The target is the protein component of ribonuclease P, the enzyme that trims precursor tRNAs, from a bacterium of the Patescibacteria group.

Target sequence: MFAQKNRLTKDKEFENVFKNGRSSYDKIIGLKITKNGLDYSRFGVLVSNKISKKAVARNKIKRRVRAVIEKIGLDLKPGYDCVAITLAPILERTYQDMEKSLVKHFKKLKTLKQ

The site combines a largely nonpolar surface with polar and charged neighbors. Target Tyr25, Leu46 and Ile85 lie on strands, Phe14 and Phe18 on a helix, and Leu87 in a loop. The polar side chains include Glu15, Ser23, Asn49 and the lysines at positions 19, 27, 32 and 50.

The binder is an 86-residue miniprotein that meets this site with its second and third helices and the loop between them.

Starting binder sequence: MNRKERLKKFIEDFIKEVRESKKLSPEAKQKFINLLDFFDDWVDKGFFKTILLEYFKDIVAEYQKSAGLTDEEAQKLLNKFIKALA

In silico complex, binder last:
């Protein structure tokens, strides 16, 4: 389970990932990643208001995506700041769909331990 | 037009170009439409111009590869977005 230190929460942190990061996109999720100089990784999740007008629904999606990232996280190299960008079709996707997408992105961006 | 209206029109025009493309697979078209639909939310949330610009640069790089744009065509597209963002 990711602790509070493993979360990106500040606008400047998100801006740095966008400015300096490498990216991978598919139909449901975008991922941007940059090195952070720390000995641990941090993660942020962006969810569009277009996905749902209700904050409760958006927070549910955010929690689901974080849960997938936490499962993958044992296989991730440390020292990265990562932003997941959730696109509209994610409402209709299973946990397994999200996991498959994120694993593929992390592999393409060469952030898995193997 | 104000910035929000300029961005909305730019994105609508670009989505139309994507839908009409003869060079993109149906899967690629849907990917770009999803990415472009996301901008409307970021404008409303007050995301920084820097984040919007860097996200759009990612889209242009992916689109250039998928649709076979020259460097000049890609730069022209980016310049139109930068003007709309101003």
């Amino acid at each position: 389970m990711f602790a509070q230190k493993n979360r990106l929460t500040k606008d400047k942190e998100f801006e740095n990932v966008f400015k300096n990061g490498r990216s991978s996109y598919d139909k449901i999720i975008g991922l941007k990643i940059t090195k952070n100089g720390l000995d641990y990784s941090r993660f942020g999740v962006l969810v569009s208001n277009k996905i749902s007008k209700k904050a409760v629904a958006r927070n549910k999606i955010k929690r689901r995506v974080r849960a997938v990232i936490e499962k993958i996280g044992l296989d991730l190299k440390p020292g990265y700041d990562c932003v997941a960008i959730t696109l509209a079709p994610i409402l209709e996707r299973t946990y397994q769909d999200m996991e498959k997408s994120l694993v593929k992105h992390f592999k393409k961006l060469k952030t898995l331990k193997q | 037009m104000n910035r929000k209206e300029r961005l909305k029109k730019f994105i609508e025009d670009f989505i139309k170009e994507v839908r009409e493309s003869k060079k993109l697979s149906p899967e690629a078209k849907q990917k770009f439409i999803n990415l472009l639909d996301f901008f409307d939310d970021w404008v409303d949330k007050g995301f920084f111009k820097t984040i919007l610009l860097e996200y759009f640069k990612d889209i242009v790089a992916e689109y250039q590869k998928s649709a076979g744009l020259t460097d000049e065509e890609a730069q022209k597209l980016l310049n139109k977005f930068i003007k709309a963002l101003a």

All structures and outcomes described here are computed predictions, untested by experiment. Each trial is compared with the working design, the best variant up to that point.

Trial 1 makes Lys31Asp in binder helix 2, and the predicted interface is more stable. The lysine rests against target Asp26 and Lys27, whereas the aspartate forms a salt bridge with Lys27. Replacing a like charge with an opposite one probably accounts for the gain, although contacts also shift elsewhere. Lys31Asp enters the working design.

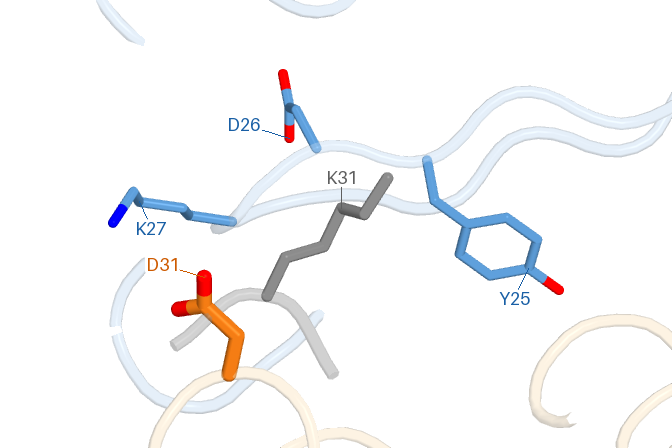
Lys31Asp, with the old side chain in gray, the new one in orange, and target Tyr25, Asp26 and Lys27 in blue. In every panel, a dashed line is a polar contact in that particular model; some don't hold up in repeat predictions, and the text doesn't count them.

When trial 2 applies Asp40Glu to helix 2, binding is expected to weaken greatly. The aspartate both lies against target Lys50 and pairs with its charge. Glutamate, one methylene longer, keeps the salt bridge but loses the packing. So small a change does not readily explain so large a loss. Asp40 stays.

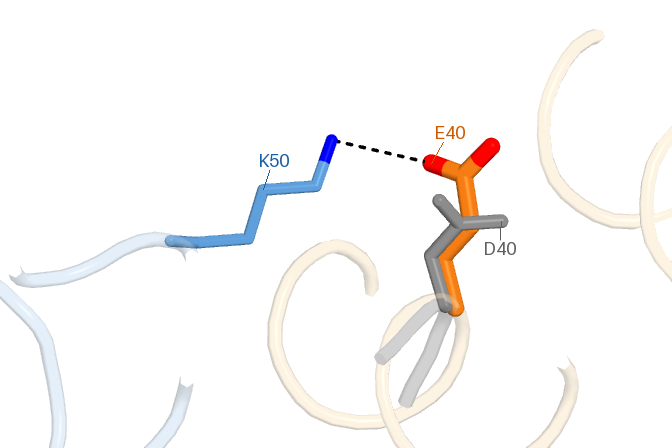
Asp40Glu beside target Lys50.

Trial 3 introduces Asp41Asn in helix 2, and the modelled grip loosens sharply. The aspartate touches target Ser48 and Asn49 and forms a hydrogen bond with the latter, while the variant has no reliable bound arrangement. Asparagine has nearly the same shape, which suggests that a small polar residue here benefits from a negative charge. The substitution is dropped.

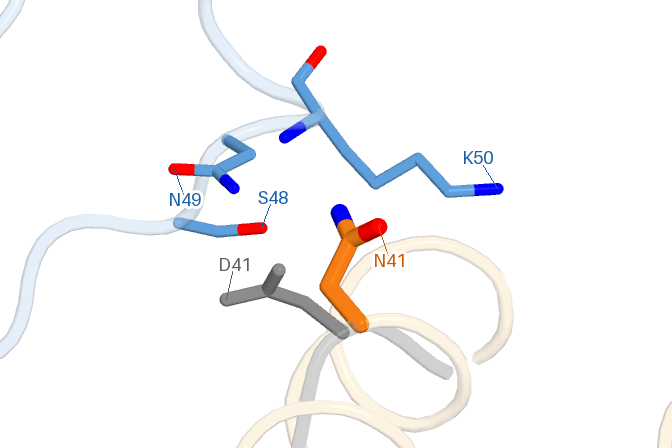
Asp41Asn, with the variant laid onto the earlier design's pose, near target Ser48, Asn49 and Lys50.

After Thr50Phe in trial 4, the predicted interface is far less stable. The threonine, early in helix 3, forms a hydrogen bond with target Glu15 and lies against Glu15 and Lys19. Phenylalanine cannot make that bond, and its ring may fit poorly between charged side chains, though the variant's placement is too uncertain to show this. Thr50 is retained.

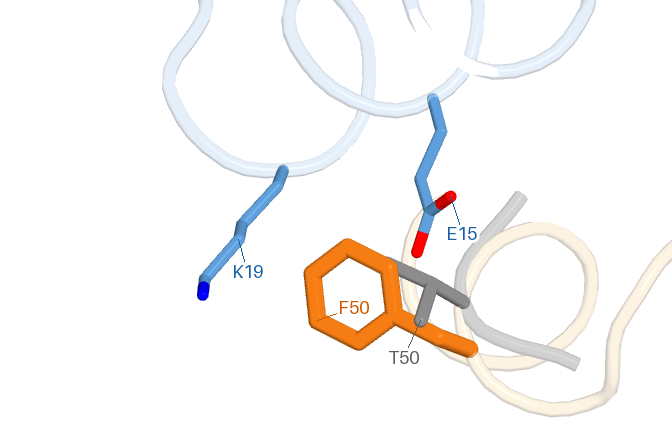
Thr50Phe with target Glu15 and Lys19.

With Glu62Leu in trial 5, binding is expected to strengthen. The glutamate, on helix 3, has no lasting contact with the target, but leucine settles against target Tyr25. A nonpolar side chain suits an aromatic ring and probably extends the packing that binder Leu35 and Tyr55 already provide there. Glu62Leu is carried forward.

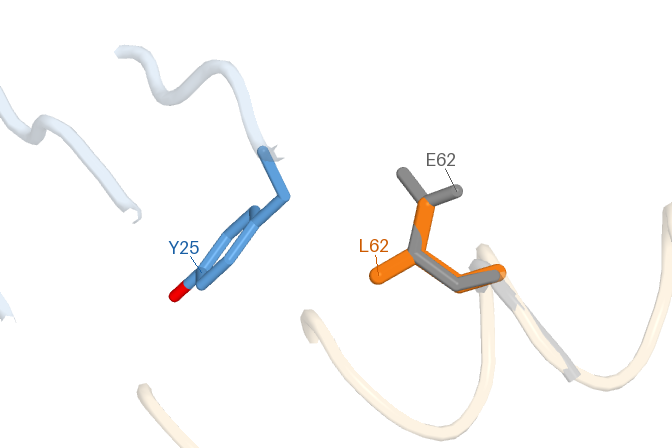
Glu62Leu beside target Tyr25.

Trial 6 places Phe48Val in the binder's connecting loop, and the modelled grip neither tightens nor loosens appreciably. Phenylalanine reaches target Asp11 and Glu15, while valine keeps only Glu15, and the hydrogen bond from binder Asp41 to target Asn49 also disappears. The large ring apparently adds little beside these acidic residues. The working design is unchanged.

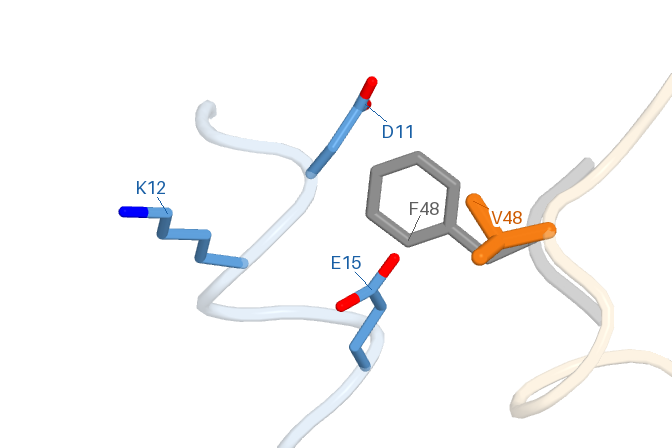
Phe48Val with target Asp11, Lys12 and Glu15.

Trial 7 combines Lys45His/Ile51Asn, leaving the predicted interface far less stable. Binder Lys45, on helix 2, only grazes target Val47 and Asn49, whereas binder Ile51, on helix 3, sits against target Phe14, Glu15 and Phe18. The variant cannot be placed with confidence. A polar amide facing aromatic rings is the likelier cause, but the substitutions are not tested separately. Neither is kept.

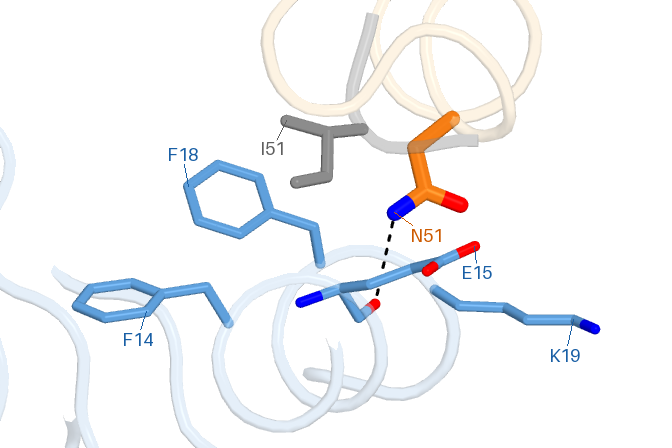
Ile51Asn with target Phe14, Glu15, Phe18 and Lys19.

When trial 8 applies Glu27Ser/Tyr55Lys, binding is expected to weaken greatly. Binder Glu27, on helix 2, forms a salt bridge with target Lys27, and Tyr55, on helix 3, lies against target Tyr25 and Ile85. Serine gives up the negative charge, while lysine replaces a ring with a positive charge near a lysine-rich surface. Either could explain why no dependable complex emerges, and both are discarded.

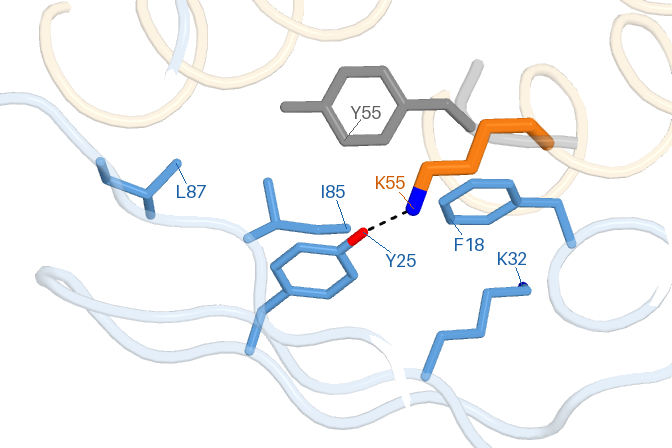
Tyr55Lys with target Phe18, Tyr25, Lys32, Ile85 and Leu87.

Trial 9 pairs Phe48Ser/Ser66Asp, and the modelled grip tightens. In the loop, serine gives up the ring's contact with target Asp11 but forms a hydrogen bond with target Glu15, which binder Thr50 now releases. Position 66, on helix 3, has no persistent target contact before or after. The hydroxyl suits an acidic partner, and the added negative charge might attract the basic target from a distance, so neither substitution can take sole credit. Both join the working design.

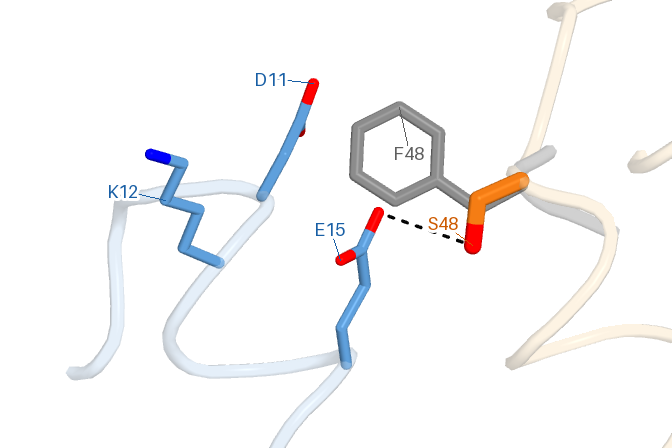
Phe48Ser with target Asp11, Lys12 and Glu15.

After Asp31Tyr/Asp41Tyr in trial 10, the predicted interface is about as stable as before. Binder Tyr31 leans on target Asp26 and Lys27, but the salt bridges to Lys27 are lost. Binder Tyr41 exchanges the hydrogen bond to target Asn49 for contact with target Leu46, Val47 and Ser48, and binder Asp37 pairs with target Lys50. Gains and losses may roughly cancel. The pair is not adopted.

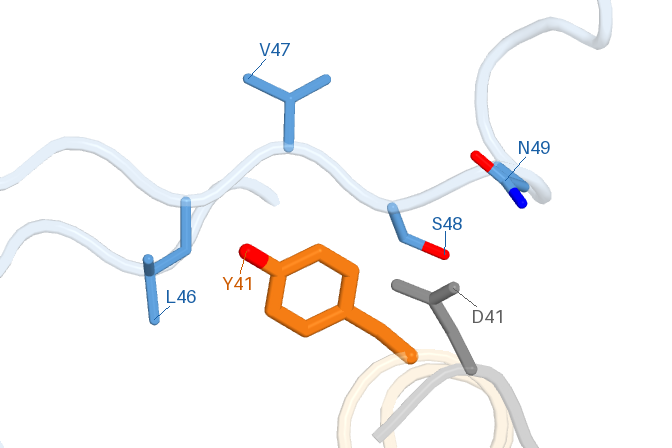
Asp41Tyr with target Leu46, Val47, Ser48 and Asn49.

With Asn34Ile/Asp41Gln in trial 11, binding is expected to be much weaker. On helix 2, Asn34 touches target Pro89, whereas the isoleucine meets target Ile51, Leu87 and Ala88. Binder Gln41 loses the hold on target Asn49 and finds no steady replacement. The binder also shifts, breaking its salt bridges to target Lys27. These losses probably outweigh the new packing, although the share of each substitution is unknown. Both are set aside.

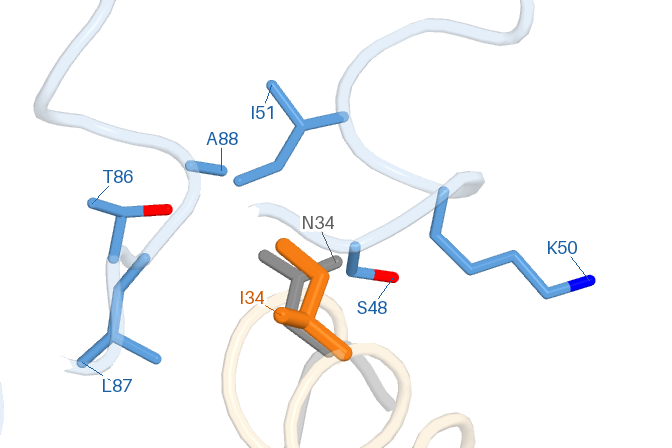
Asn34Ile, with the old binder laid onto the new pose, near target Ile51, Leu87 and Ala88.

Trial 12 makes Leu35Val/Asp58Leu, and the modelled grip loosens sharply. Binder Leu35, on helix 2, rests on target Tyr25 and Leu87. Asp58, on helix 3, forms hydrogen bonds with target Ser23 and Tyr25 and a salt bridge with target Lys32. Valine has less reach, and leucine can make none of those polar bonds, so either may be why the variant lacks a well-defined bound position. Neither is carried forward.

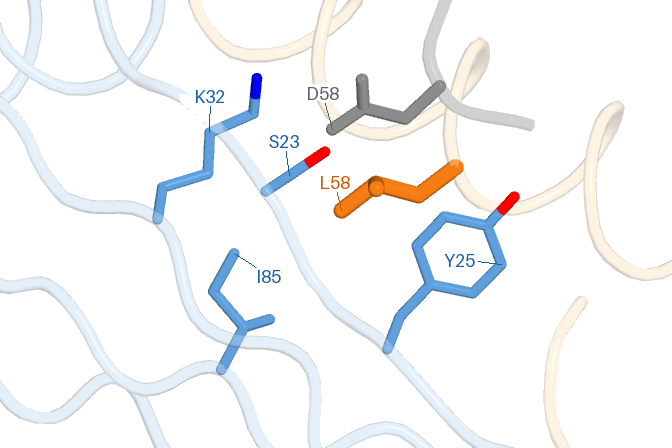
Asp58Leu with target Ser23, Tyr25, Lys32 and Ile85.

After Asp41Leu in trial 13, the predicted stability of the interface is about the same. Leucine trades the hydrogen bond with target Asn49 for contact with target Leu46, and binder Asp37 again pairs with target Lys50. Position 41 thus seems to allow either a carboxylate facing Asn49 or a larger hydrophobic group reaching Leu46, and the neutral amides offer neither. The working design keeps Asp41.

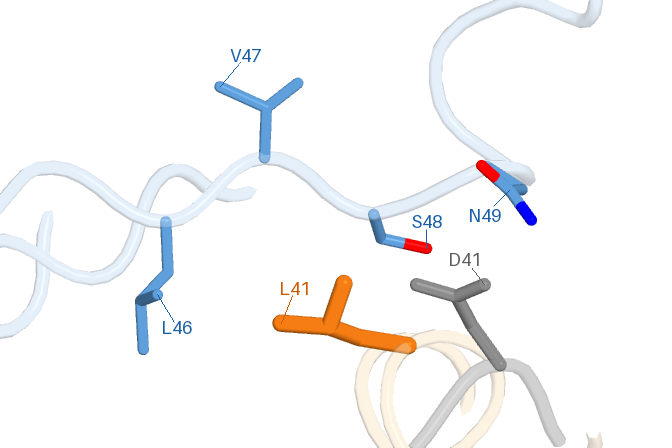
Asp41Leu with target Leu46, Val47, Ser48 and Asn49.

When trial 14 applies Glu54Asp to helix 3, binding is expected to weaken greatly. Glutamate lies along target Phe18 and Lys19. The shorter aspartate keeps Phe18 and gains a salt bridge with target Lys32, but it leaves Lys19, and binder Tyr55 loses contact with Phe18. Because the charge is unchanged, length and packing appear to matter more than the new ion pair. Glu54 stays.

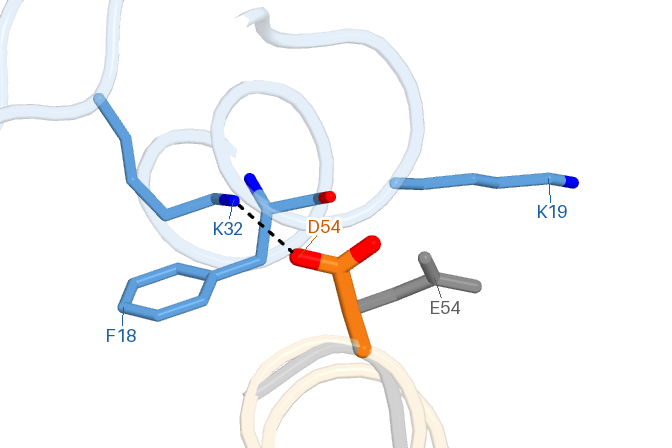
Glu54Asp with target Phe18, Lys19 and Lys32.

Trial 15 introduces Phe47Trp/Ile51Thr, and the modelled grip loosens. In the binder's loop, Phe47 only brushes target Leu46, while tryptophan presses against Leu46 and Phe18. Threonine keeps target Phe18 but loses the isoleucine's contacts with Phe14 and Glu15. As in trial 7, the result fits a need for nonpolar bulk at binder position 51 without isolating it. The pair is dropped.

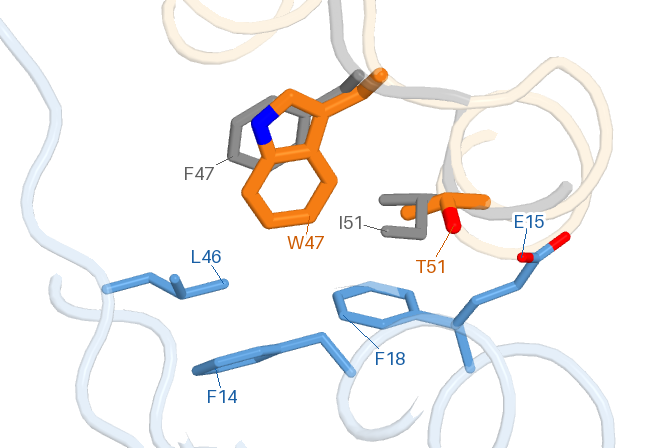
Phe47Trp/Ile51Thr with target Phe14, Glu15, Phe18 and Leu46.

After Phe38Val in trial 16, the predicted interface is more stable. The phenylalanine, on helix 2, spreads across target Leu46 to Ser48 and Ile85 to Leu87, whereas valine only skims target Ser48 and Leu87. The contacts do not explain the gain, though a smaller side chain might let the helix seat more comfortably. Phe38Val enters the working design.

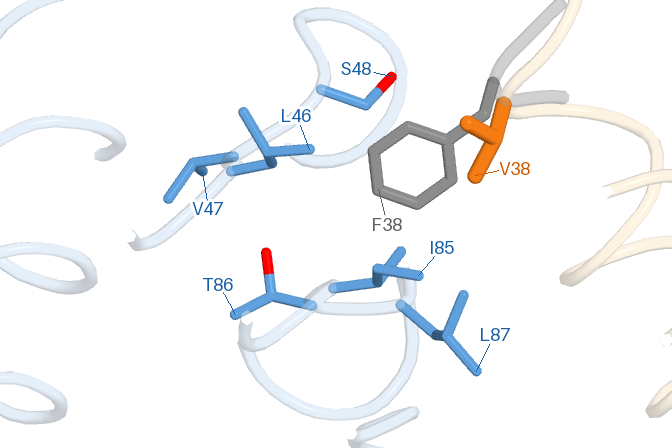
Phe38Val with target Leu46, Val47, Ser48, Ile85, Thr86 and Leu87.

With Asp40Phe in trial 17, binding is expected to remain about the same. The aspartate's salt bridge with target Lys50 is lost, and phenylalanine finds no lasting partner, although binder Asp37 now touches that lysine. The bridge therefore seems dispensable, which leaves the penalty for glutamate in trial 2 unexplained. The substitution is not adopted.

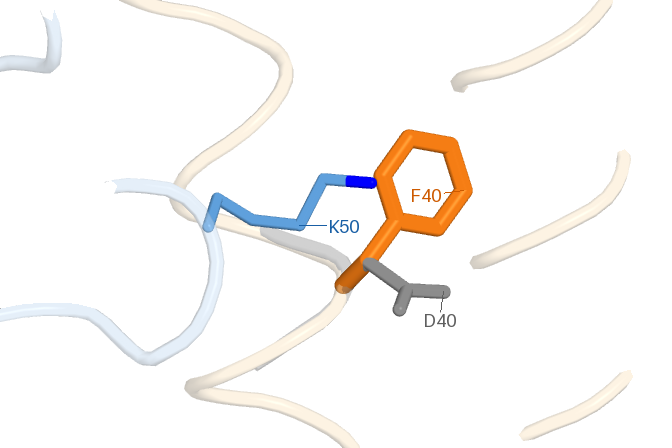
Asp40Phe beside target Lys50.

The best design of the series carries Lys31Asp/Phe38Val/Phe48Ser/Glu62Leu/Ser66Asp. Its interface is modelled with confidence, and the predictions place it far above the starting design.

Final binder sequence: MNRKERLKKFIEDFIKEVRESKKLSPEAKQDFINLLDVFDDWVDKGFSKTILLEYFKDIVALYQKDAGLTDEEAQKLLNKFIKALA

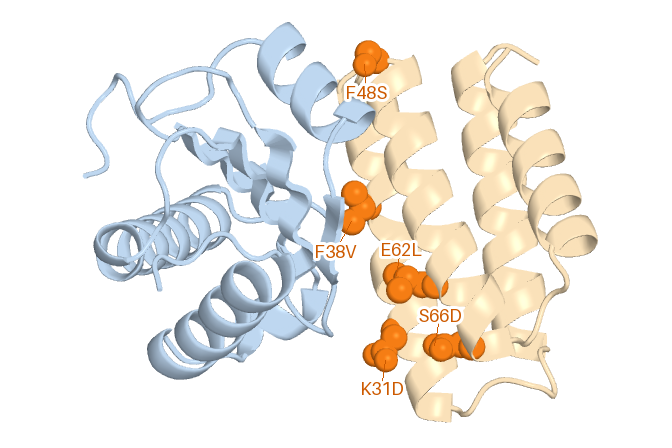
The final complex, with the target in pale blue, the binder in pale orange, and the side chains that differ from the start as orange spheres.

Against this target, the predictions favor a nonpolar center bordered by well-placed acidic and hydrogen-bonding groups. Binder Leu35, Trp42, Phe47, Ile51, Tyr55 and Leu62 cover the surface formed by target Phe14, Phe18, Tyr25, Leu46, Ile85 and Leu87, although among these only leucine at 62 is tested alone. Around them, the favored design has acids at 27 and 31 facing target Lys27, a full-length glutamate at 54, and an aspartate at 58 joining target Ser23, Tyr25 and Lys32. Near target Glu15 it has small hydroxyl-bearing residues at 48 and 50. Binder position 38 does better with valine than with phenylalanine, position 41 accepts aspartate or leucine, and position 40 accepts aspartate or phenylalanine.

The predictions disfavor lysine at 31 and phenylalanine at 50. Paired substitutions also caution, less directly, against polar residues at 51, lysine at 55 and leucine at 58. Chemical similarity is no safeguard here, since Asp40Glu, Asp41Asn and Glu54Asp are each predicted to weaken binding greatly.